# Side-chain replacements in a nanobody against a cyclic nucleotide-binding protein

An arginine stands out at this site, a long, charged side chain beside a helical patch of leucines and isoleucines. It belongs to the target, a cyclic nucleotide-binding domain-containing protein from Acanthopleuribacteraceae. The binder is a nanobody of 117 residues.

Target sequence: MNTMAQIEIILFLREVKLFQYCSASEILGIAGIAHERVFPADQTIYLPGDPTEFLFCVVEGHIQLEQPDEHGNSESKVLGPHEAFGHREILSGRLRRGTAIAQTETRVLTIDSEDFFDLMANNIEIVKALFRKMLSPT

Starting nanobody: QVQLQESGGGLVQPGGSLRLSCAASGSISDVDMMGWYRQAPGKQREPVAISLINGRTFYAEPVKGRFTISRDNAQNKVYLQMNSLKPEDTAVYYCWLQEEYVLDASWGQGTQVTVSS

Co-folded model of the target and the binder:
Amino acid sequence: MNTMAQIEIILFLREVKLFQYCSASEILGIAGIAHERVFPADQTIYLPGDPTEFLFCVVEGHIQLEQPDEHGNSESKVLGPHEAFGHREILSGRLRRGTAIAQTETRVLTIDSEDFFDLMANNIEIVKALFRKMLSPT
Amino acid sequence: QVQLQESGGGLVQPGGSLRLSCAASGSISDVDMMGWYRQAPGKQREPVAISLINGRTFYAEPVKGRFTISRDNAQNKVYLQMNSLKPEDTAVYYCWLQEEYVLDASWGQGTQVTVSS
Repeated sequence: MNTMAQIEIILFLREVKLFQYCSASEILGIAGIAHERVFPADQTIYLPGDPTEFLFCVVEGHIQLEQPDEHGNSESKVLGPHEAFGHREILSGRLRRGTAIAQTETRVLTIDSEDFFDLMANNIEIVKALFRKMLSPT
Repeated sequence: QVQLQESGGGLVQPGGSLRLSCAASGSISDVDMMGWYRQAPGKQREPVAISLINGRTFYAEPVKGRFTISRDNAQNKVYLQMNSLKPEDTAVYYCWLQEEYVLDASWGQGTQVTVSS
């Protein structure tokens, strides 16, 4: 069920940290492939070894994320509004490294991996914006 | 540093019209988006309309067909023409501007619009 108007999706995506270096034009492209989804509390979104079909941006609610950190140690964190997850495995071409569970009833925007790659293939500026974000100290 | 100055607010009867203006000044890099938010008493600030640098515009559902955003890119001004005003449009209206590659948006101080019979 989609309850966000286009203006709301655009302005929400502008606040997602993963996309902070994207221009308005690039945000429009991302908004055009984003779909709302609601997970009930305690629903497992993915487990280690699952295929990487989507990345997610939290609109409302909280996600419990357990995955290895940069040193291979298990890390547990809670993601809230404007935080993205599931994108690193898509970008690296790997299976899921960890577990994502809706801690509360959680509304997200989903972005299909193939749609995301198609978007990037047609607009190098999105790729450059993502590199700038992911290679920056913060 | 960008400074935003709104004007054009006031008291108007239902069905009336107002035109809001906003001028941006200061050290402005390339503007990516400009627009308007509003905050009614007891409610959270909500978007009303945005205008992107490429000329595309987007409106919140309650104002579609009644409000028109326009901008003057050369002077970094944005306007909001508000027609067919309703009591539920009563709010403080904030001008808003996002510069390309600048993380924080700039906000005006707000201008009061009151729609009352």

All structures and binding effects described here come from computer modelling, and none is measured. Numbering runs sequentially along each chain, without an antibody numbering scheme.

The arginine, target R14, meets M33 in the binder's first antigen-binding loop, CDR1. Binder I50, L52 and F58 in CDR2 together cover target I7, I10, L11 and L28, while binder L103 in CDR3 reaches target Q20. Each variant is made from the current lead, the best design so far, beginning with the starting nanobody.

1. If I50->E is engineered into the binder, the target is predicted to find it a far looser partner. Binder I50 rests against target I7 and L11, whereas the variant has no reliable bound arrangement. The likely cost is placing a charge against hydrocarbon that cannot replace the water around it.

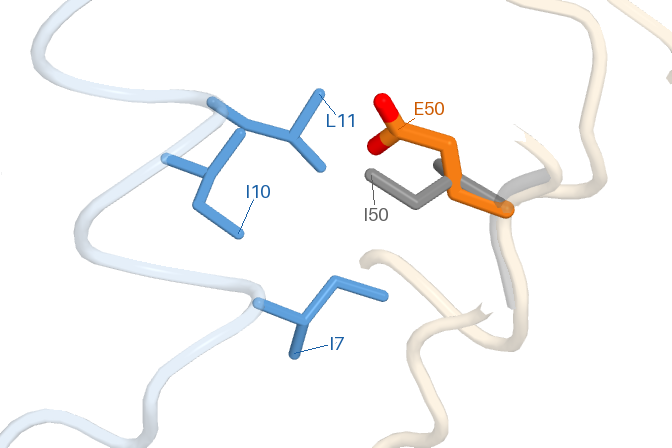
I50->E laid onto the earlier design's pose near target I7, I10 and L11, with the old side chain gray, the new one orange and target residues blue. Each close-up shows one of several predicted models, with close polar atoms joined by dashes; some don't hold up in repeat predictions, and the text doesn't count them.

2. The computed effect of L52->H/Y101->W on binding, judged against the current lead, is a large reduction. Binder L52 lies against target A24 and L28, and Y101 in CDR3 grazes target Y21 and R132. The variant brings a polar ring to one position and a bigger ring to the other. It cannot be placed with confidence, and neither replacement can be blamed alone.

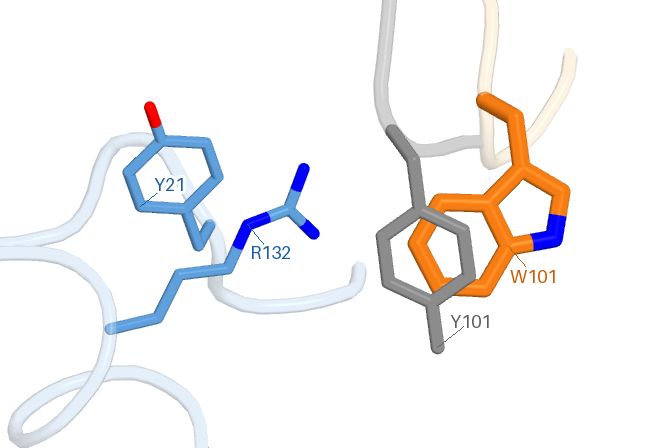
Y101->W with target Y21 and R132.

3. L52->F on the binder sends predicted binding sharply down. Leucine's fit against target A24 and L28 gives way to an uncertain pose. Phenylalanine is also hydrophobic, so the trouble is probably its larger, flatter shape.

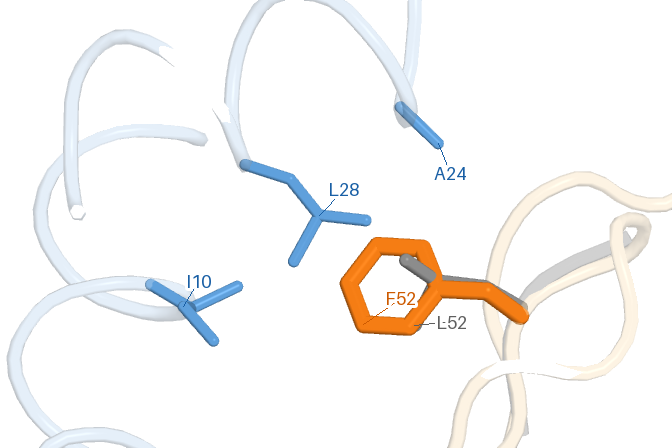
L52->F with target I10, A24 and L28.

4. The expected effect of M33->L on affinity is detrimental. Binder M33 leans on target R14 and A24, and the variant's contacts cannot be established. Slender, flexible methionine may fit where branched leucine does not.

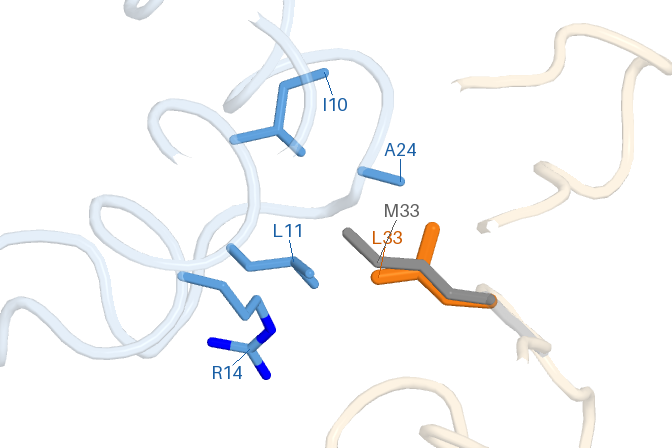
M33->L overlaid on the earlier pose, with target I10, L11, R14 and A24.

5. L52->F/V102->A versus the current lead gives the lead a large advantage in predicted binding. Binder L52 contacts target A24 and L28, while V102 in CDR3 only brushes target R14. No dependable complex emerges, as with L52->F alone, so trimming the valine offers no evident rescue.

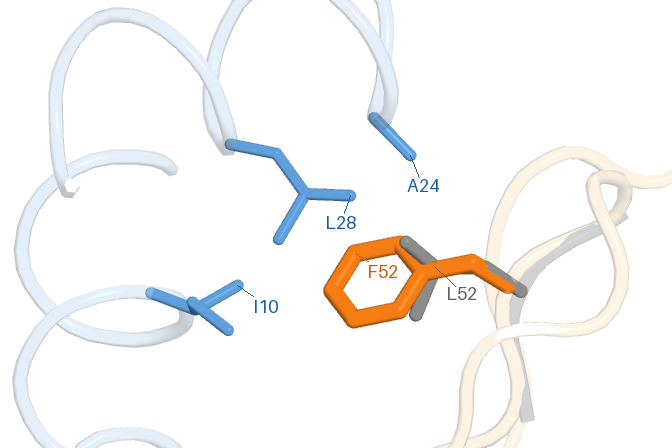
L52->F overlaid on the earlier pose, with target I10, A24 and L28.

6. The I50->Y variant shows much poorer modelled binding. Isoleucine sits against target I7 and L11, but with tyrosine the binder's placement is unresolved. Taken with the glutamate result, this suggests a space suited to a compact, nonpolar side chain.

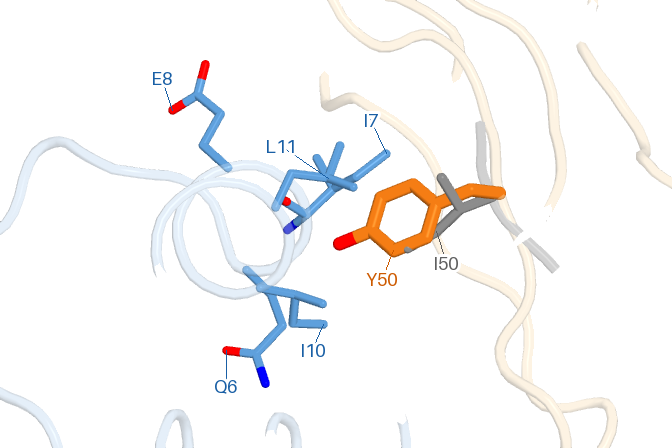
I50->Y overlaid on the earlier pose, with target Q6, I7, E8, I10 and L11.

7. If L103->Q is built into the binder, the target is expected to hold it far more loosely. Binder L103 lies along Q20 in a target loop, and the variant yields no trustworthy pose. Two glutamines could in principle form a hydrogen bond, but leucine's nonpolar surface seems more useful here.

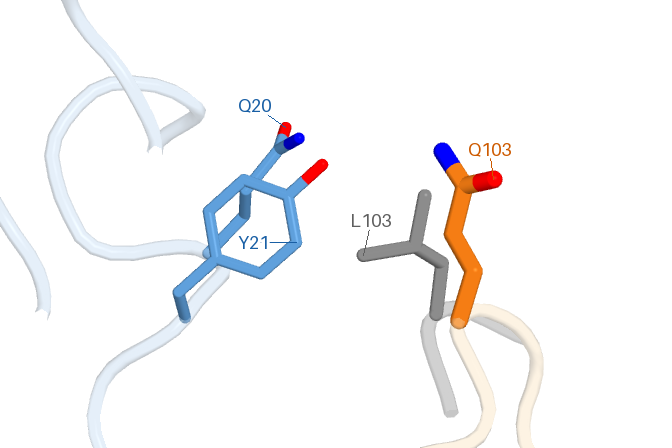
L103->Q overlaid on the earlier pose, with target Q20 and Y21.

8. The effect of F58->W on predicted binding is a steep reduction. Binder F58 spans target Q6, I7, I10 and L28, and where tryptophan would settle is unclear. Its double ring may be too broad for a spot that accommodates a single ring.

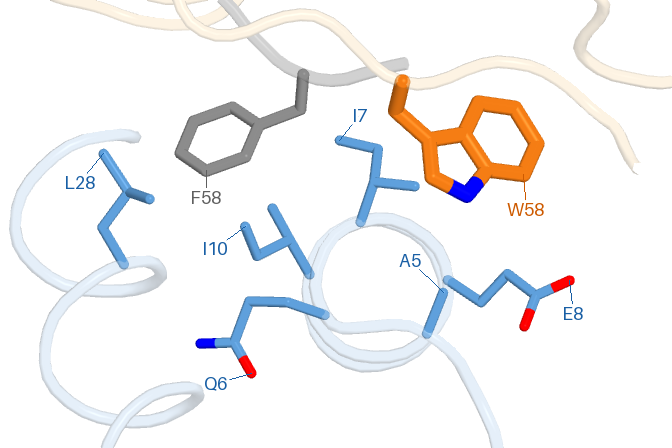
F58->W with target A5, Q6, I7, E8, I10 and L28.

9. With F58->G on the binder, computed binding is down against the current lead. Glycine removes the ring that covers target Q6, I7, I10 and L28, and the pose becomes uncertain. Since both enlargement and removal lose ground, phenylalanine appears well matched in size.

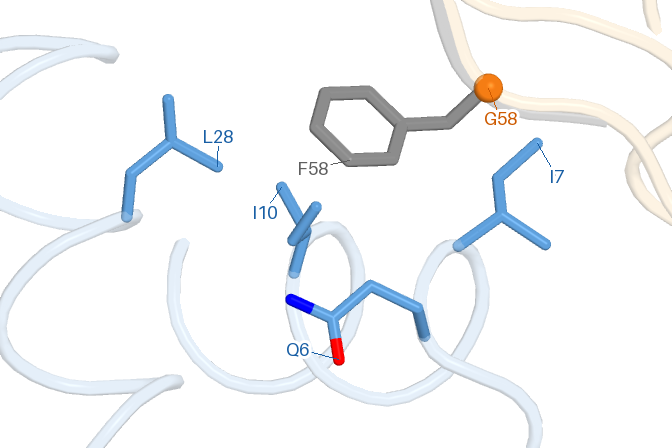
F58->G overlaid on the earlier pose, with target Q6, I7, I10 and L28.

10. The predicted effect of Y59->L on affinity is strongly detrimental. Binder Y59 in CDR2 only skims target I7, yet the leucine variant has no convincing placement. So light a contact does not explain the loss. The starting nanobody remains the current lead.

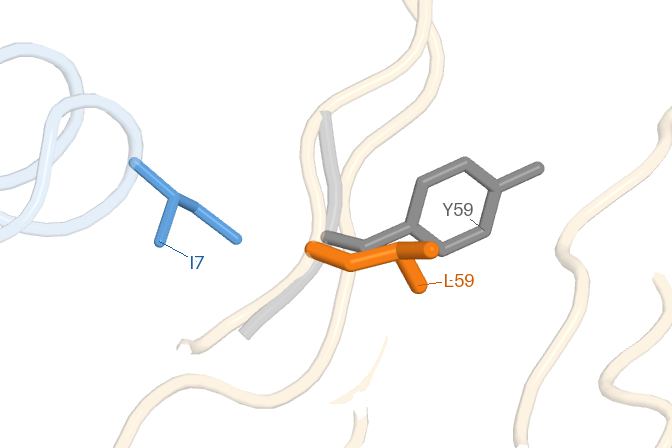
Y59->L with target I7.

11. I53->S versus the current lead gives the variant a large advantage in predicted binding. Neither residue at this CDR2 position keeps a steady contact with the target, so contacts do not explain the gain. A small polar side chain might suit the loop's shape or exposure to water. This variant becomes the current lead.

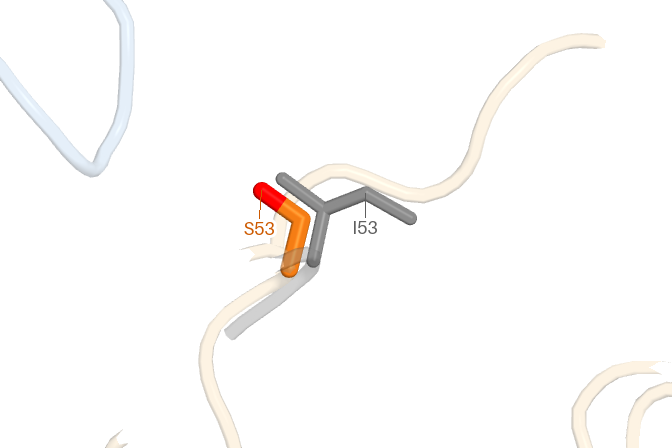
I53->S, with no target residue close enough to be drawn.

12. The E100->L variant shows better computed binding. Binder E100 in CDR3 has no lasting target contact, whereas leucine settles against target S23. Exchanging a charge that prefers water for a nonpolar side chain plausibly extends the interface. The replacement is carried forward with S53.

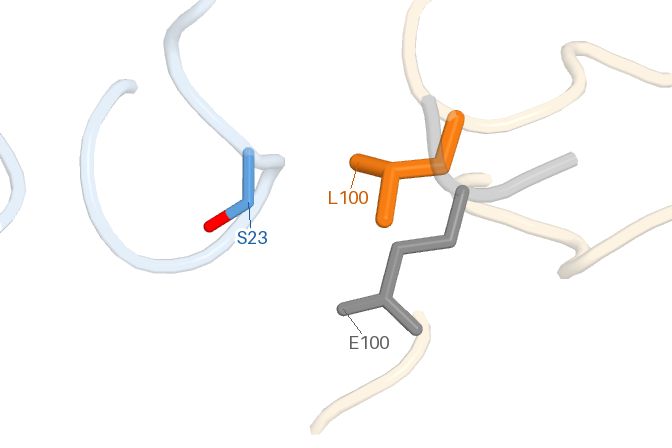
E100->L with target S23.

13. If R56->N/Y101->G is engineered into the current lead, the target is predicted to find it a tighter partner. In CDR2, binder R56 rests on target L28, which the shorter asparagine hardly reaches. Binder Y101, which in this lead lies against target Y21, gives way to a glycine whose backbone hydrogen-bonds to target Q20. Glycine's flexibility may permit that bond, but neither replacement is tested alone. Both join the current lead.

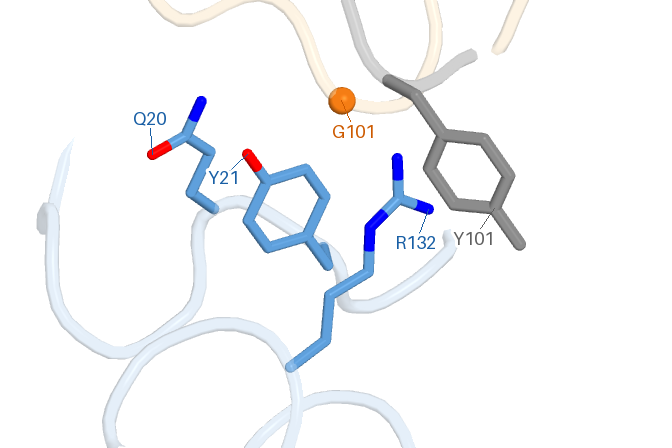
Y101->G with target Q20, Y21 and R132.

14. The modelled effect of S53->T/Y59->D on binding is a reduction. Binder S53 now brushes target A24, while threonine makes no steady contact. At binder position 59, tyrosine and aspartate both just graze target I7. These faint contacts neither explain the loss nor assign it to one replacement, and the pair is dropped.

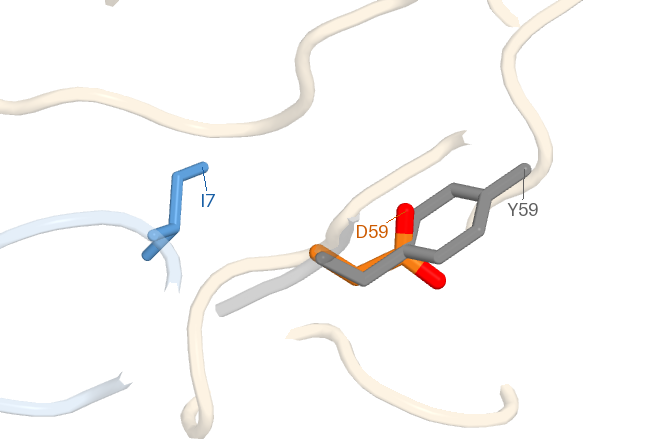
Y59->D with target I7.

15. L52->Y on the binder takes predicted binding far below that of the current lead. Leucine still nestles against target A24 and L28, while the tyrosine variant cannot be positioned reliably. As with phenylalanine, an aromatic ring seems to be a poor shape for this spot.

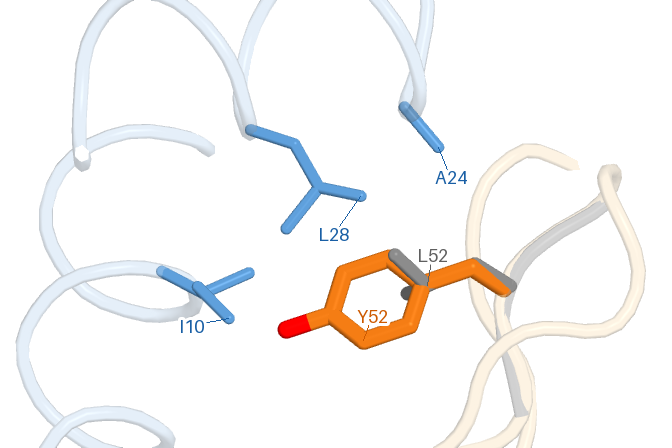
L52->Y overlaid on the earlier pose, with target I10, A24 and L28.

16. For L52->S, the expected effect on affinity is detrimental. Serine loses leucine's contact with target L28 and scarcely reaches target A24. Binder I50 also loses a contact it has in the lead, with target I10. A small polar residue apparently underfills the space, though at less cost than the rings. The lead keeps L52.

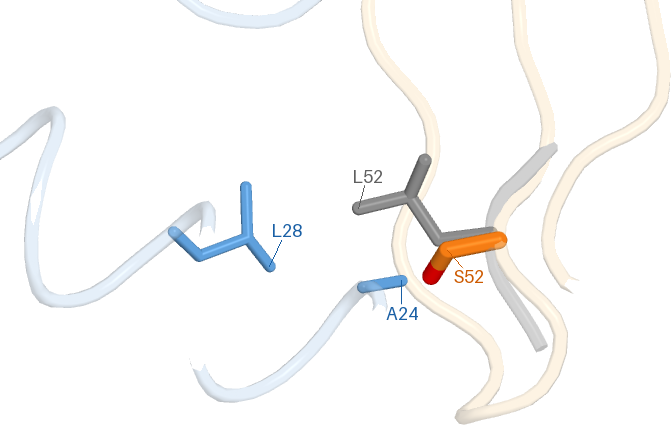
L52->S with target A24 and L28.

17. D32->W/M33->L versus the current lead gives the lead a large advantage in computed binding. In the lead, binder D32 in CDR1 forms a salt bridge with target R14, rests on target S23 and A24, and hydrogen-bonds to the A24 backbone. Binder M33 contacts target I10, R14 and A24. The variant has no dependable pose. Tryptophan cannot supply aspartate's charge pairing, but M33->L is unfavorable alone in the starting nanobody, so both may contribute.

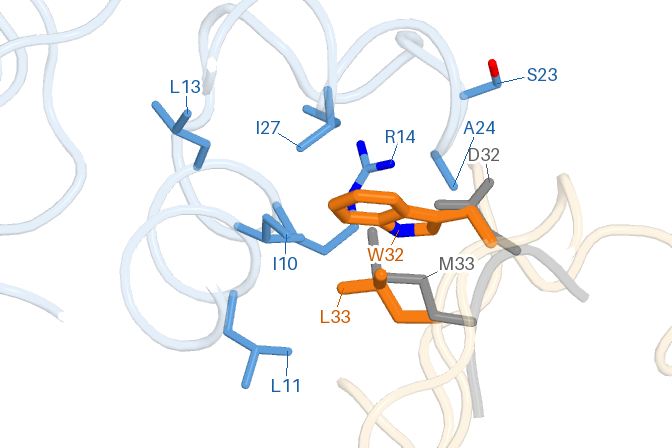
D32->W/M33->L overlaid on the earlier pose, with target I10, L11, L13, R14, S23, A24 and I27.

The best design overall is variant 13, which carries I53->S/R56->N/E100->L/Y101->G. It is predicted to bind far better than the starting nanobody, and its interface is modelled with confidence.

Final nanobody: QVQLQESGGGLVQPGGSLRLSCAASGSISDVDMMGWYRQAPGKQREPVAISLSNGNTFYAEPVKGRFTISRDNAQNKVYLQMNSLKPEDTAVYYCWLQELGVLDASWGQGTQVTVSS

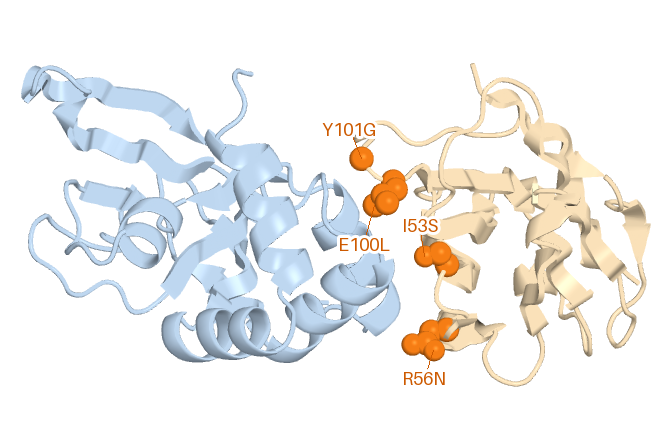
The whole final complex, with the target pale blue, the binder pale orange and the side chains that differ from the start as orange spheres.

Against this target, the predictions favor a closely fitted nonpolar surface over the helical patch. That means binder I50 on target I7, I10 and L11, binder L52 on target A24 and L28, and the single ring of binder F58 across target Q6, I7, I10 and L28. Binder Y37, P47 and W96 also cover target L11, though no variant tests them. Near target R14, the favored design keeps a flexible methionine at binder position 33 and an aspartate at 32, the latter changed only as part of a pair.

Along the target loop from K17 to S23, the predictions favor leucines at binder positions 100 and 103. They also favor glycine at 101 when it comes with asparagine at 56, and serine at 53 for reasons the contacts leave open. They argue against a charge or ring at binder position 50, a ring or small polar residue at 52, enlarging or removing the ring at 58, and glutamine at 103. Replacing binder Y59 also looks risky despite its light contact. The predicted gains come from the edges of the interface, with its hydrophobic center left intact.